Tuning a minibinder against a YbjN domain protein

The starting design was a 66-residue minibinder that laid two helices across the strands and neighboring loops of a YbjN domain-containing protein from Acidithiobacillaceae. All structures and changes in binding here were predicted, not measured.

Target: MNHVEVVEKLFMELEWEAKMLPDYPVMTCALQVPNGTLDIFCHVHADRERILFYLRPQNLDITANKRLAVAEFVTRANYGLSLGNFELDMEDGEINFKTILQAPEAVLSTALLRPYLLLGVETINHYLPGLDKVLAGQETPAAAIKALETGTAVH

Starting binder: SPGKSEEERAREALRYAVATTKTLINLLGLDPKKVTHEIIKEYADTHMGPVSDELVRKVARTLLGR

The two are predicted to dock like this:
């Protein structure tokens, strides 16, 4: 089973409504989580040795005047993560979470891929309430992160 | 919902389509100068469901300056 077929099987096992782009090895879907809606993109690289998961919270409007606060928030969230990281495009305010599996000479399975996707989903869902407060001007980045991380041990 | 007009929904749809198209261009490493209206439509249709040609033209203007 090639890597594209393993990724297709993963989304089928999760029962997520996902679609493959017609001419590119990218699986895409939208997923509801408790704290928002996520766009999920999975790219199977041409060499078949790398799978990239790119997760984007929908419909955040991170305007120029909020980007430094969001940059601090994501920098603090990223510190100490065991898998993946947030990225913020300072030019347009796009935020995502990315995980990469590099598996040369390995036989891929859905069991191997699953944590790279699900931990990313769980991480975004965990941090979204703090990000929302920072965007609303209700918390500083430091206070929002402190509240999220003192309430749980699941980093 | 109160206060959400057709104009607000259209702006949100455009922002979402622009973000989706930009994400896929970046993920695939495509040259923005080589991205066609056909590619924009394929990406948006696949992720969001069928989109109008008018929305595709607005995405191209917003994201690519055309």
């Amino acid at each position: 089973m090639n890597h594209v077929e393993v990724v297709e099987k993963l989304f089928m096992e999760l029962e997520w409504e996902a679609k493959m782009l017609p001419d590119y090895p990218v699986m895409t879907c939208a997923l509801q989580v408790p704290n928002g809606t996520l766009d999920i993109f999975c790219h199977v690289h041409a060499d078949r040795e790398r799978i990239l998961f790119y997760l984007r919270p929908q419909n955040l409007d991170i305007t120029a005047n909020k980007r430094l606060a969001v940059a601090e928030f994501v920098t603090r969230a990223n510190y100490g993560l065991s898998l993946g990281n947030f990225e913020l495009d300072m030019e347009d305010g796009e935020i995502n979470f990315k995980t990469i599996l590099q598996a040369p000479e390995a036989v891929l399975s859905t069991a191997l891929l699953r944590p790279y996707l699900l931990l990313g989903v769980e991480t975004i869902n965990h941090y979204l309430p703090g990000l929302d407060k920072v965007l609303a001007g209700q918390e500083t980045p430091a206070a929002a992160i402190k509240a999220l991380e003192t309430g749980t041990a699941v980093h | 919902s109160p206060g959400k007009s057709e104009e607000e929904r259209a702006r949100e749809a455009l922002r979402y389509a622009v973000a989706t198209t930009k994400t896929l261009i970046n993920l695939l490493g495509l040259d923005p100068k080589k991205v066609t209206h056909e590619i924009i439509k394929e990406y948006a249709d696949t992720h969001m469901g069928p989109v109008s040609d008018e929305l595709v033209r607005k995405v191209a203007r917003t994201l690519l300056g055309r």

On the binder's first helix, T23, L24, L27 and L28 covered a largely hydrophobic patch around the target's V26, F41, H43 and Y54. Binder Y16 hydrogen bonded to target D39 and Q58, while binder K22 formed salt bridges with target D89, D92 and E94. From the second helix, Y43 rested on target L21 and Y24, and H47 hydrogen bonded to target T28 and D39. Each design mutated the best binder so far, the incumbent, and was compared with it.

The first design, T20I on the first helix, was expected to reduce affinity. Threonine had hydrogen bonded to the target's R56, whereas isoleucine, which has no hydroxyl, only grazed the target's D39. The binder shifted and lost its K22 salt bridge to target D89, apparently giving up polar contacts for little local packing.

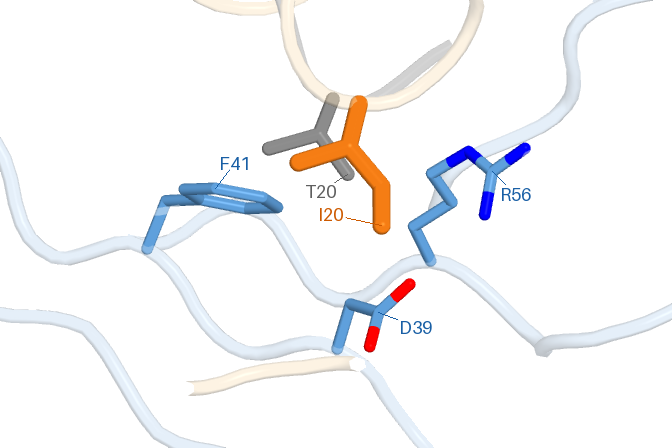
T20I near target D39, F41 and R56, with the old side chain gray, the new one orange and target residues blue. Only one of the repeated predictions is pictured each time, with dashes for its possible hydrogen bonds; only those that persist from model to model count as bonds in the text.

With L27I, predicted affinity fell sharply. Leucine had packed against the target's V26, H43 and L52, with a backbone hydrogen bond to that histidine. The mutant had no reliable pose to inspect, but isoleucine branches closer to the backbone and may have fitted these surroundings poorly.

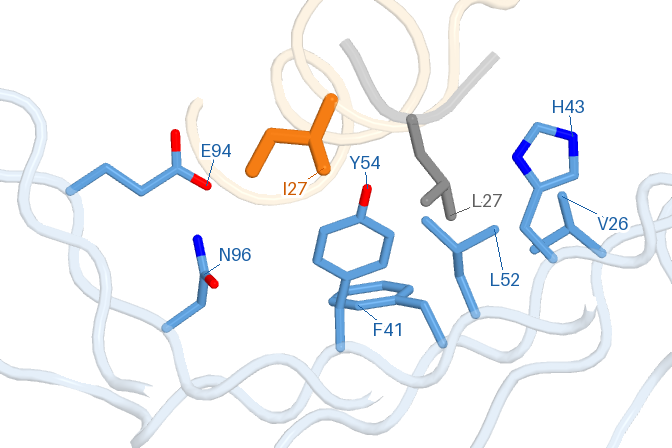
L27I among target V26, F41, H43, L52 and Y54.

Pairing L27I with Y43F on the second helix was expected to weaken binding. In a shifted pose, I27 packed only on the target's Y54, and F43 traded target Y24 for T28 and F41 while keeping L21. Binder K22 lost two salt bridges, which the new packing presumably did not repay.

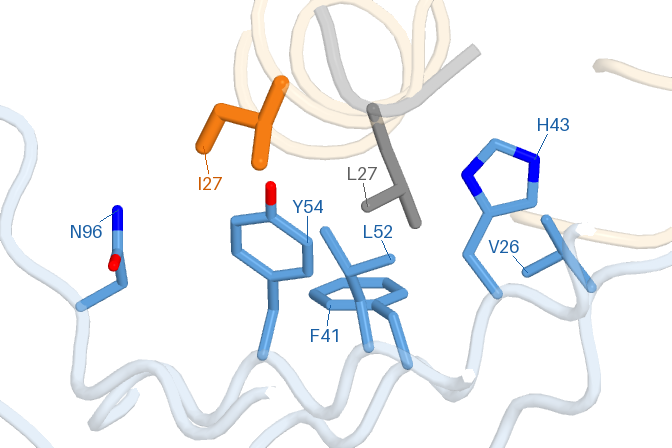
L27I with target V26, F41, H43, L52 and Y54.

L28I brought a large expected loss of affinity. At the end of the first helix, leucine had nestled against the target's Y24, V26 and H43. No dependable pose emerged with its isomer, suggesting that shape mattered here beyond hydrophobicity.

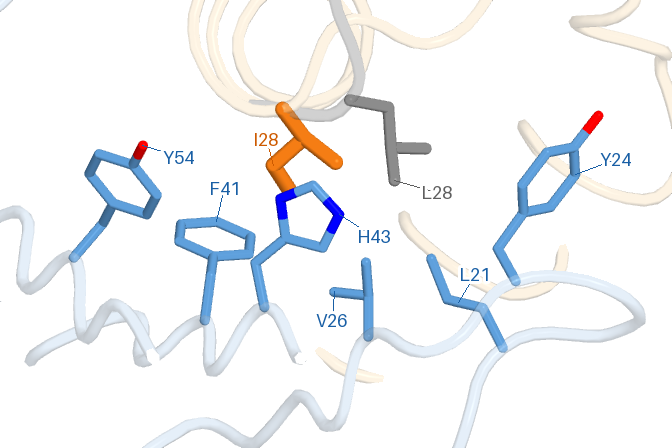
L28I beside target Y24, V26 and H43.

Together, T20I and L27I were expected to lower affinity. I20 lost the hydrogen bond to target R56 and merely brushed target F41, while I27 exchanged leucine's contacts for target Y54. Again the binder moved, and its K22 parted from target D89 and E94.

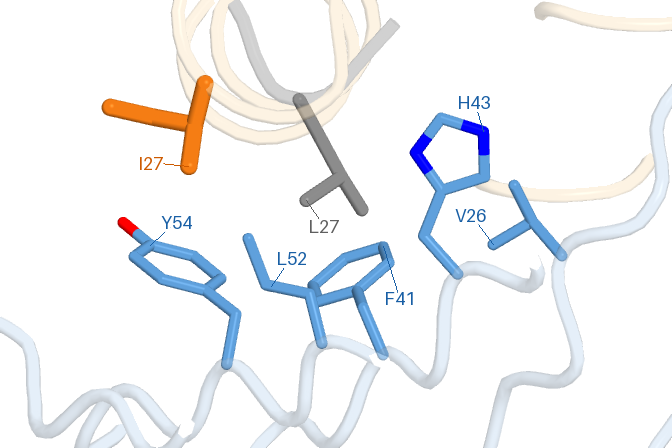
L27I near target V26, F41, H43, L52 and Y54.

D45L, on the second helix, was also predicted to reduce affinity. Neither side chain made lasting contact with the target, yet binder A19 and T20 lost their hydrogen bonds to target R56. Any effect was probably indirect, and the contacts did not reveal its cause.

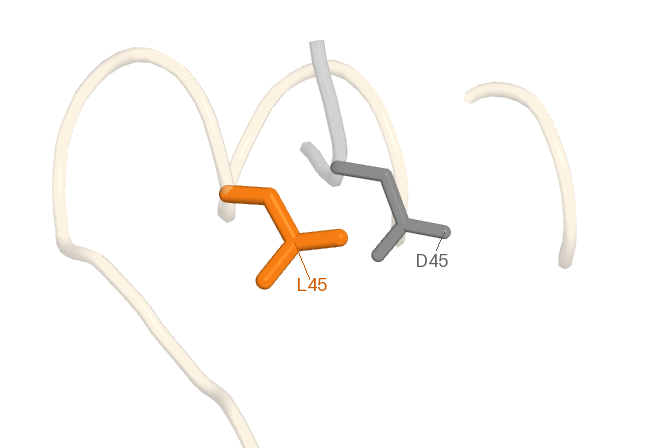
D45L, with no target residue close enough to draw.

For Y43Q, the expectation was weaker binding. Tyrosine had packed on the target's L21 and Y24, but glutamine scarcely reached L21 and T28. A flexible polar side chain likely made a poor substitute for a broad ring on this hydrophobic surface.

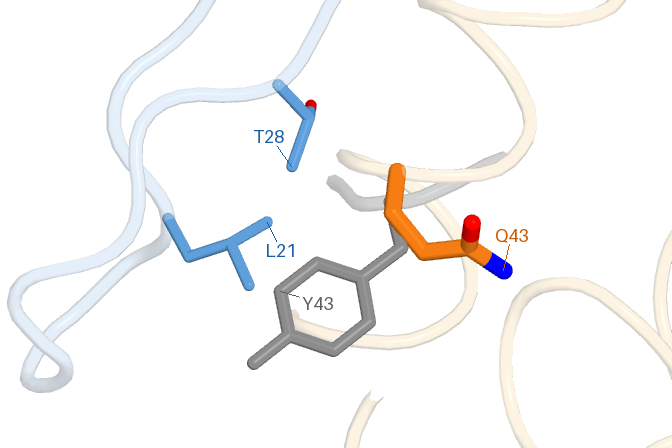
Y43Q near target L21 and T28, with the old binder laid onto the new pose.

The combination of L27A and H47F was expected to reduce affinity greatly, and it yielded no trustworthy pose. Alanine removed most of a well-packed side chain, and phenylalanine could not make histidine's hydrogen bonds to target T28 and D39. Either might have been responsible.

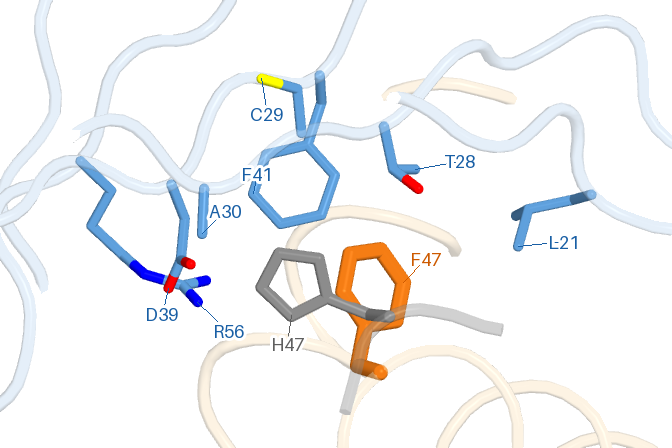
H47F among target T28, D39, F41 and R56.

L24M lowered the expected affinity. Methionine packed on the target's L21 and F41 just as leucine had, while nearby binder L27 left target V26 and gained F41 and Y54. These contacts did not clearly explain the loss, though methionine's greater flexibility may have carried a cost.

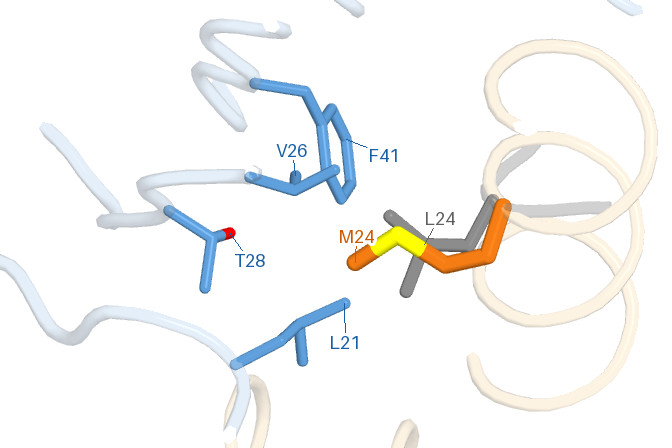
L24M beside target L21, V26, T28 and F41.

A design with T20E, L28F and Y43F was predicted to bind far more weakly, with no settled pose. Glutamate might pair with the target's R56 but be repelled by its D39, and a ring at binder position 28 might crowd the space leucine had filled. The three effects could not be separated.

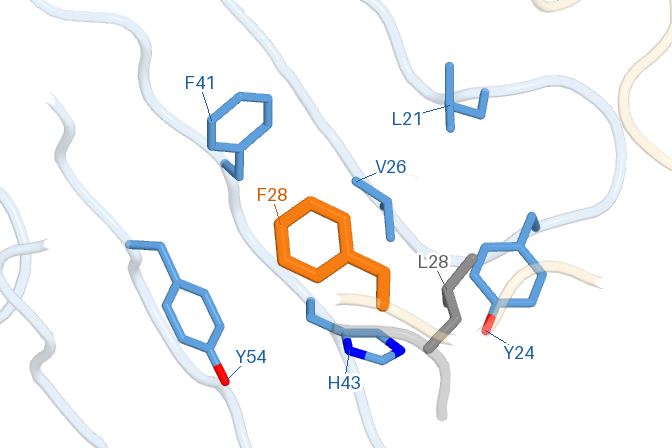
L28F near target Y24, V26, F41 and H43.

A steep drop in predicted affinity followed A19V, L28M and L30V. Binder A19 had made a backbone hydrogen bond to target R56, while L28 and the loop residue L30 had shared the target's Y24. All three stayed hydrophobic but changed shape, and without a reliable pose none could be singled out.

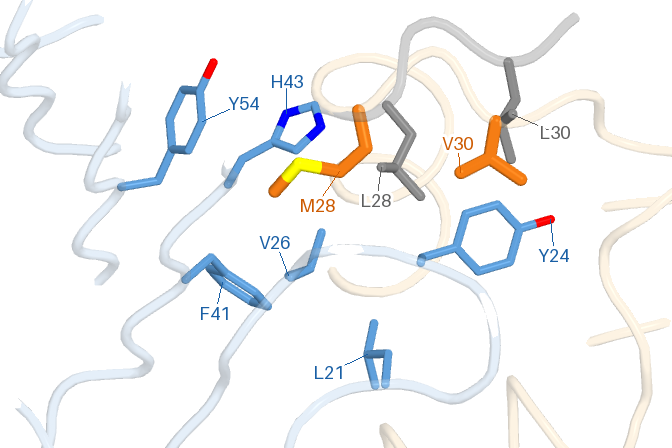
L28M and L30V around target Y24, V26 and H43.

T20I with Y43F was expected to enhance affinity. I20 gave up threonine's hydrogen bond but now packed on the target's D39, F41 and R56. F43 lay on target L21, T28 and F41, where tyrosine had touched L21 and Y24. Joint packing around target F41 plausibly outweighed the lost polar contacts, including binder K22's salt bridge to target E94. Since T20I alone had been unfavorable, its value seemed to depend on its partner. Both mutations entered the new incumbent.

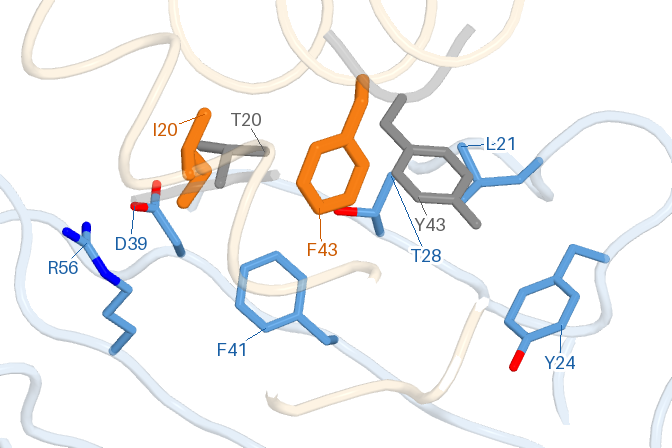
Y43F and T20I with target L21, Y24, T28, D39, F41 and R56.

On that background, L27E was expected to reduce affinity severely. Leucine's packing on target F41 and Y54 gave way to a negative charge near target E87 and D89, and binder I20 lost contact with target F41. Repulsion and lost hydrophobic packing probably both contributed.

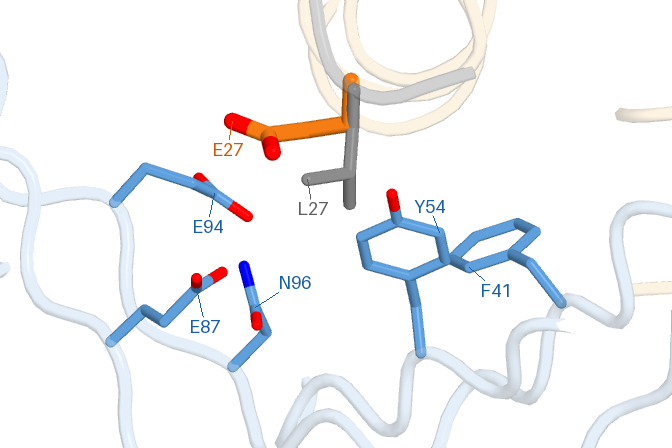
L27E near target F41, Y54, E87 and E94.

E6P, near the start of the first helix, raised the expected affinity and was carried forward. Neither residue steadily touched the target, so contacts did not account for the gain. Proline can suit a helix's first turn and may have steadied the binder.

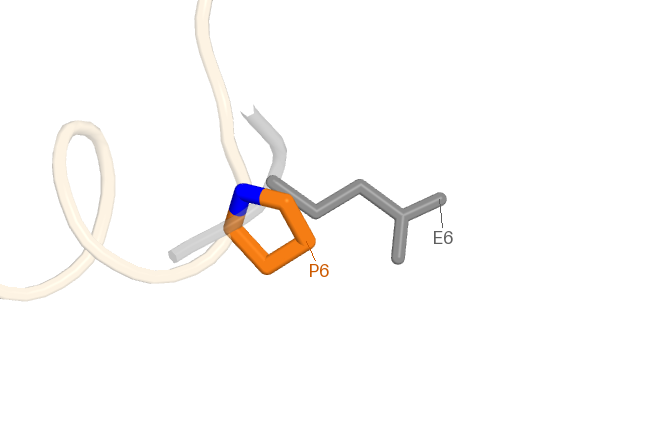
E6P, with no target residue near enough to show.

Combining L27I and L30V was predicted to weaken binding considerably. V30 kept leucine's contact with target Y24, but I27 held only target Y54, where L27 had reached V26, F41, H43 and L52. The binder shifted and its K22 lost contacts with target D89 and D92, suggesting a poorer overall fit.

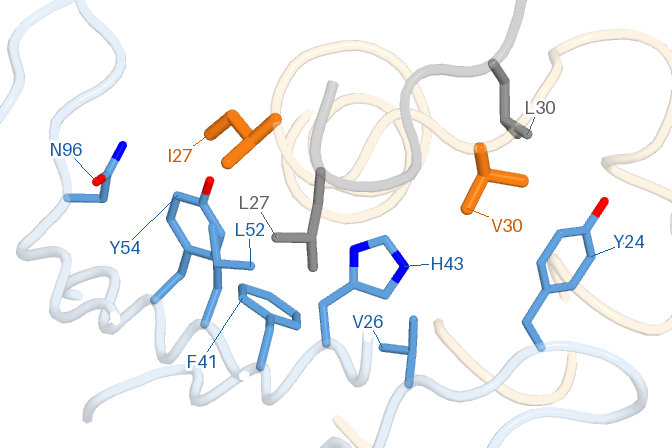
L27I and L30V with target Y24, V26, F41, H43 and Y54.

On the second helix, E42N and T46Y gave a much lower expected affinity. Despite lying near the like-charged target D23, glutamate had packed along the target's P22–Y24 loop and hydrogen bonded to its backbone. The shorter asparagine lost steady contact altogether. Y46 added packing on target P22 and replaced a hydrogen bond to target K19 with one to the M20 backbone, but the pair may have cost too much grip on the loop.

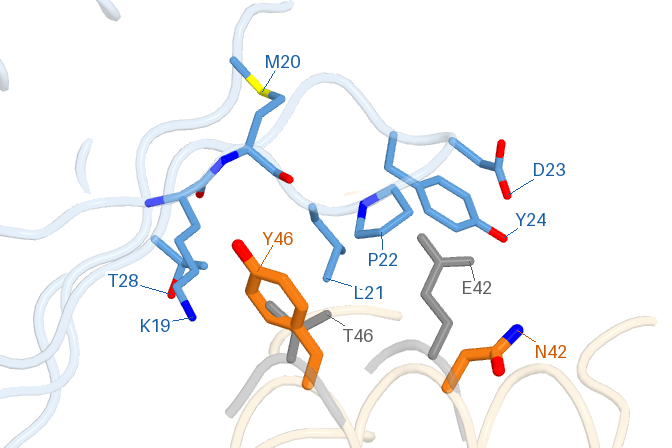
T46Y and E42N along the target's K19–Y24 loop.

A19T, L27E and the reversion F43Y were together expected to reduce affinity markedly, and no credible pose was found. Binder A19 had only skimmed target R56 and E94, while F43 had rested on target L21 and Y24. L27E had been damaging alone, making it the likeliest suspect.

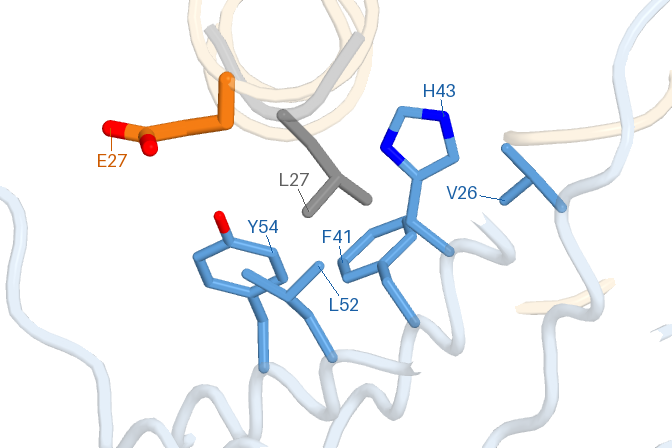
L27E among target V26, F41, H43, L52 and Y54.

Predicted binding was far weaker with K22R and L28D, again without a reliable pose. Arginine kept the positive charge that had paired with target D89 and D92, while aspartate put a short, charged group where leucine had packed on target Y24, V26 and H43. The latter seemed more disruptive, though neither was tested alone.

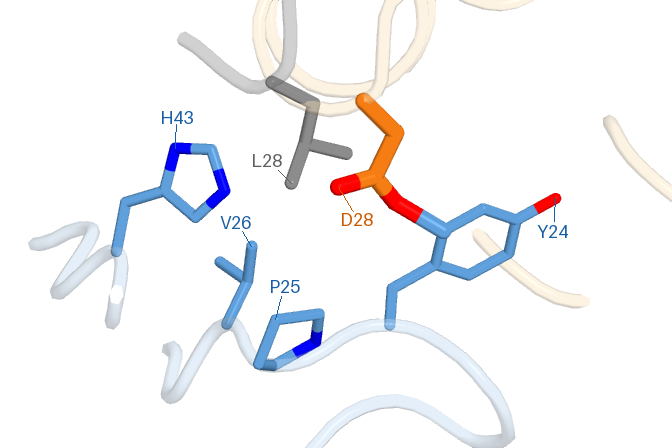
L28D beside target Y24, P25, V26 and H43.

L27I, E42Q and A44L together were expected to enhance affinity. Glutamine kept glutamate's reach and loop contacts, and replaced the like-charge pairing with a hydrogen bond to target D23. This time I27 retained target F41 and H43, including the backbone hydrogen bond, and exchanged V26 and L52 for Y54. Position 44, on the second helix, made no steady contact before or after. Relief of repulsion was a plausible reason for the gain, but no mutation was isolated, and all three were kept.

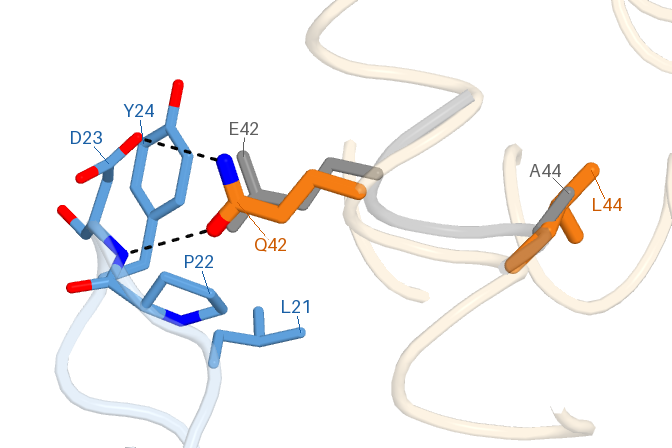
E42Q and A44L with target L21, P22, D23 and Y24.

That design was the best overall. Carrying E6P, T20I, L27I, E42Q, Y43F and A44L, it had a confidently modelled interface and was expected to bind far more strongly than the start.

Final binder: SPGKSPEERAREALRYAVAITKTLINILGLDPKKVTHEIIKQFLDTHMGPVSDELVRKVARTLLGR

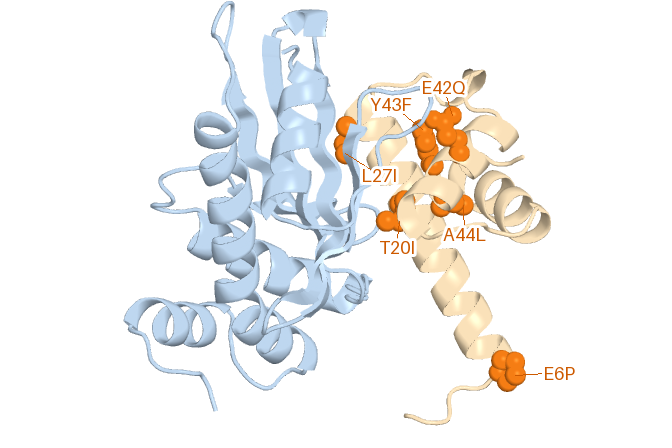
The final complex, with the target pale blue, the binder pale orange and side chains that differ from the start as orange spheres.

For this target, the predictions favored hydrophobic cover over F41 and its neighbors, supplied by binder I20, L24, L27 or I27, and L28, with an aromatic ring at binder position 43 against target L21. Isoleucine at 20 or 27 was favored only alongside particular other mutations. Around that core, the best design kept binder R15 and K22 facing target D61, D89 and D92, and binder Y16 and H47 hydrogen bonding to target D39. At binder position 42, it used a long, neutral polar side chain to reach target D23. The predictions argued against a negative charge at binder position 27, against losing the ring at 43, and against replacing L28, since every design that did so lost a dependable pose.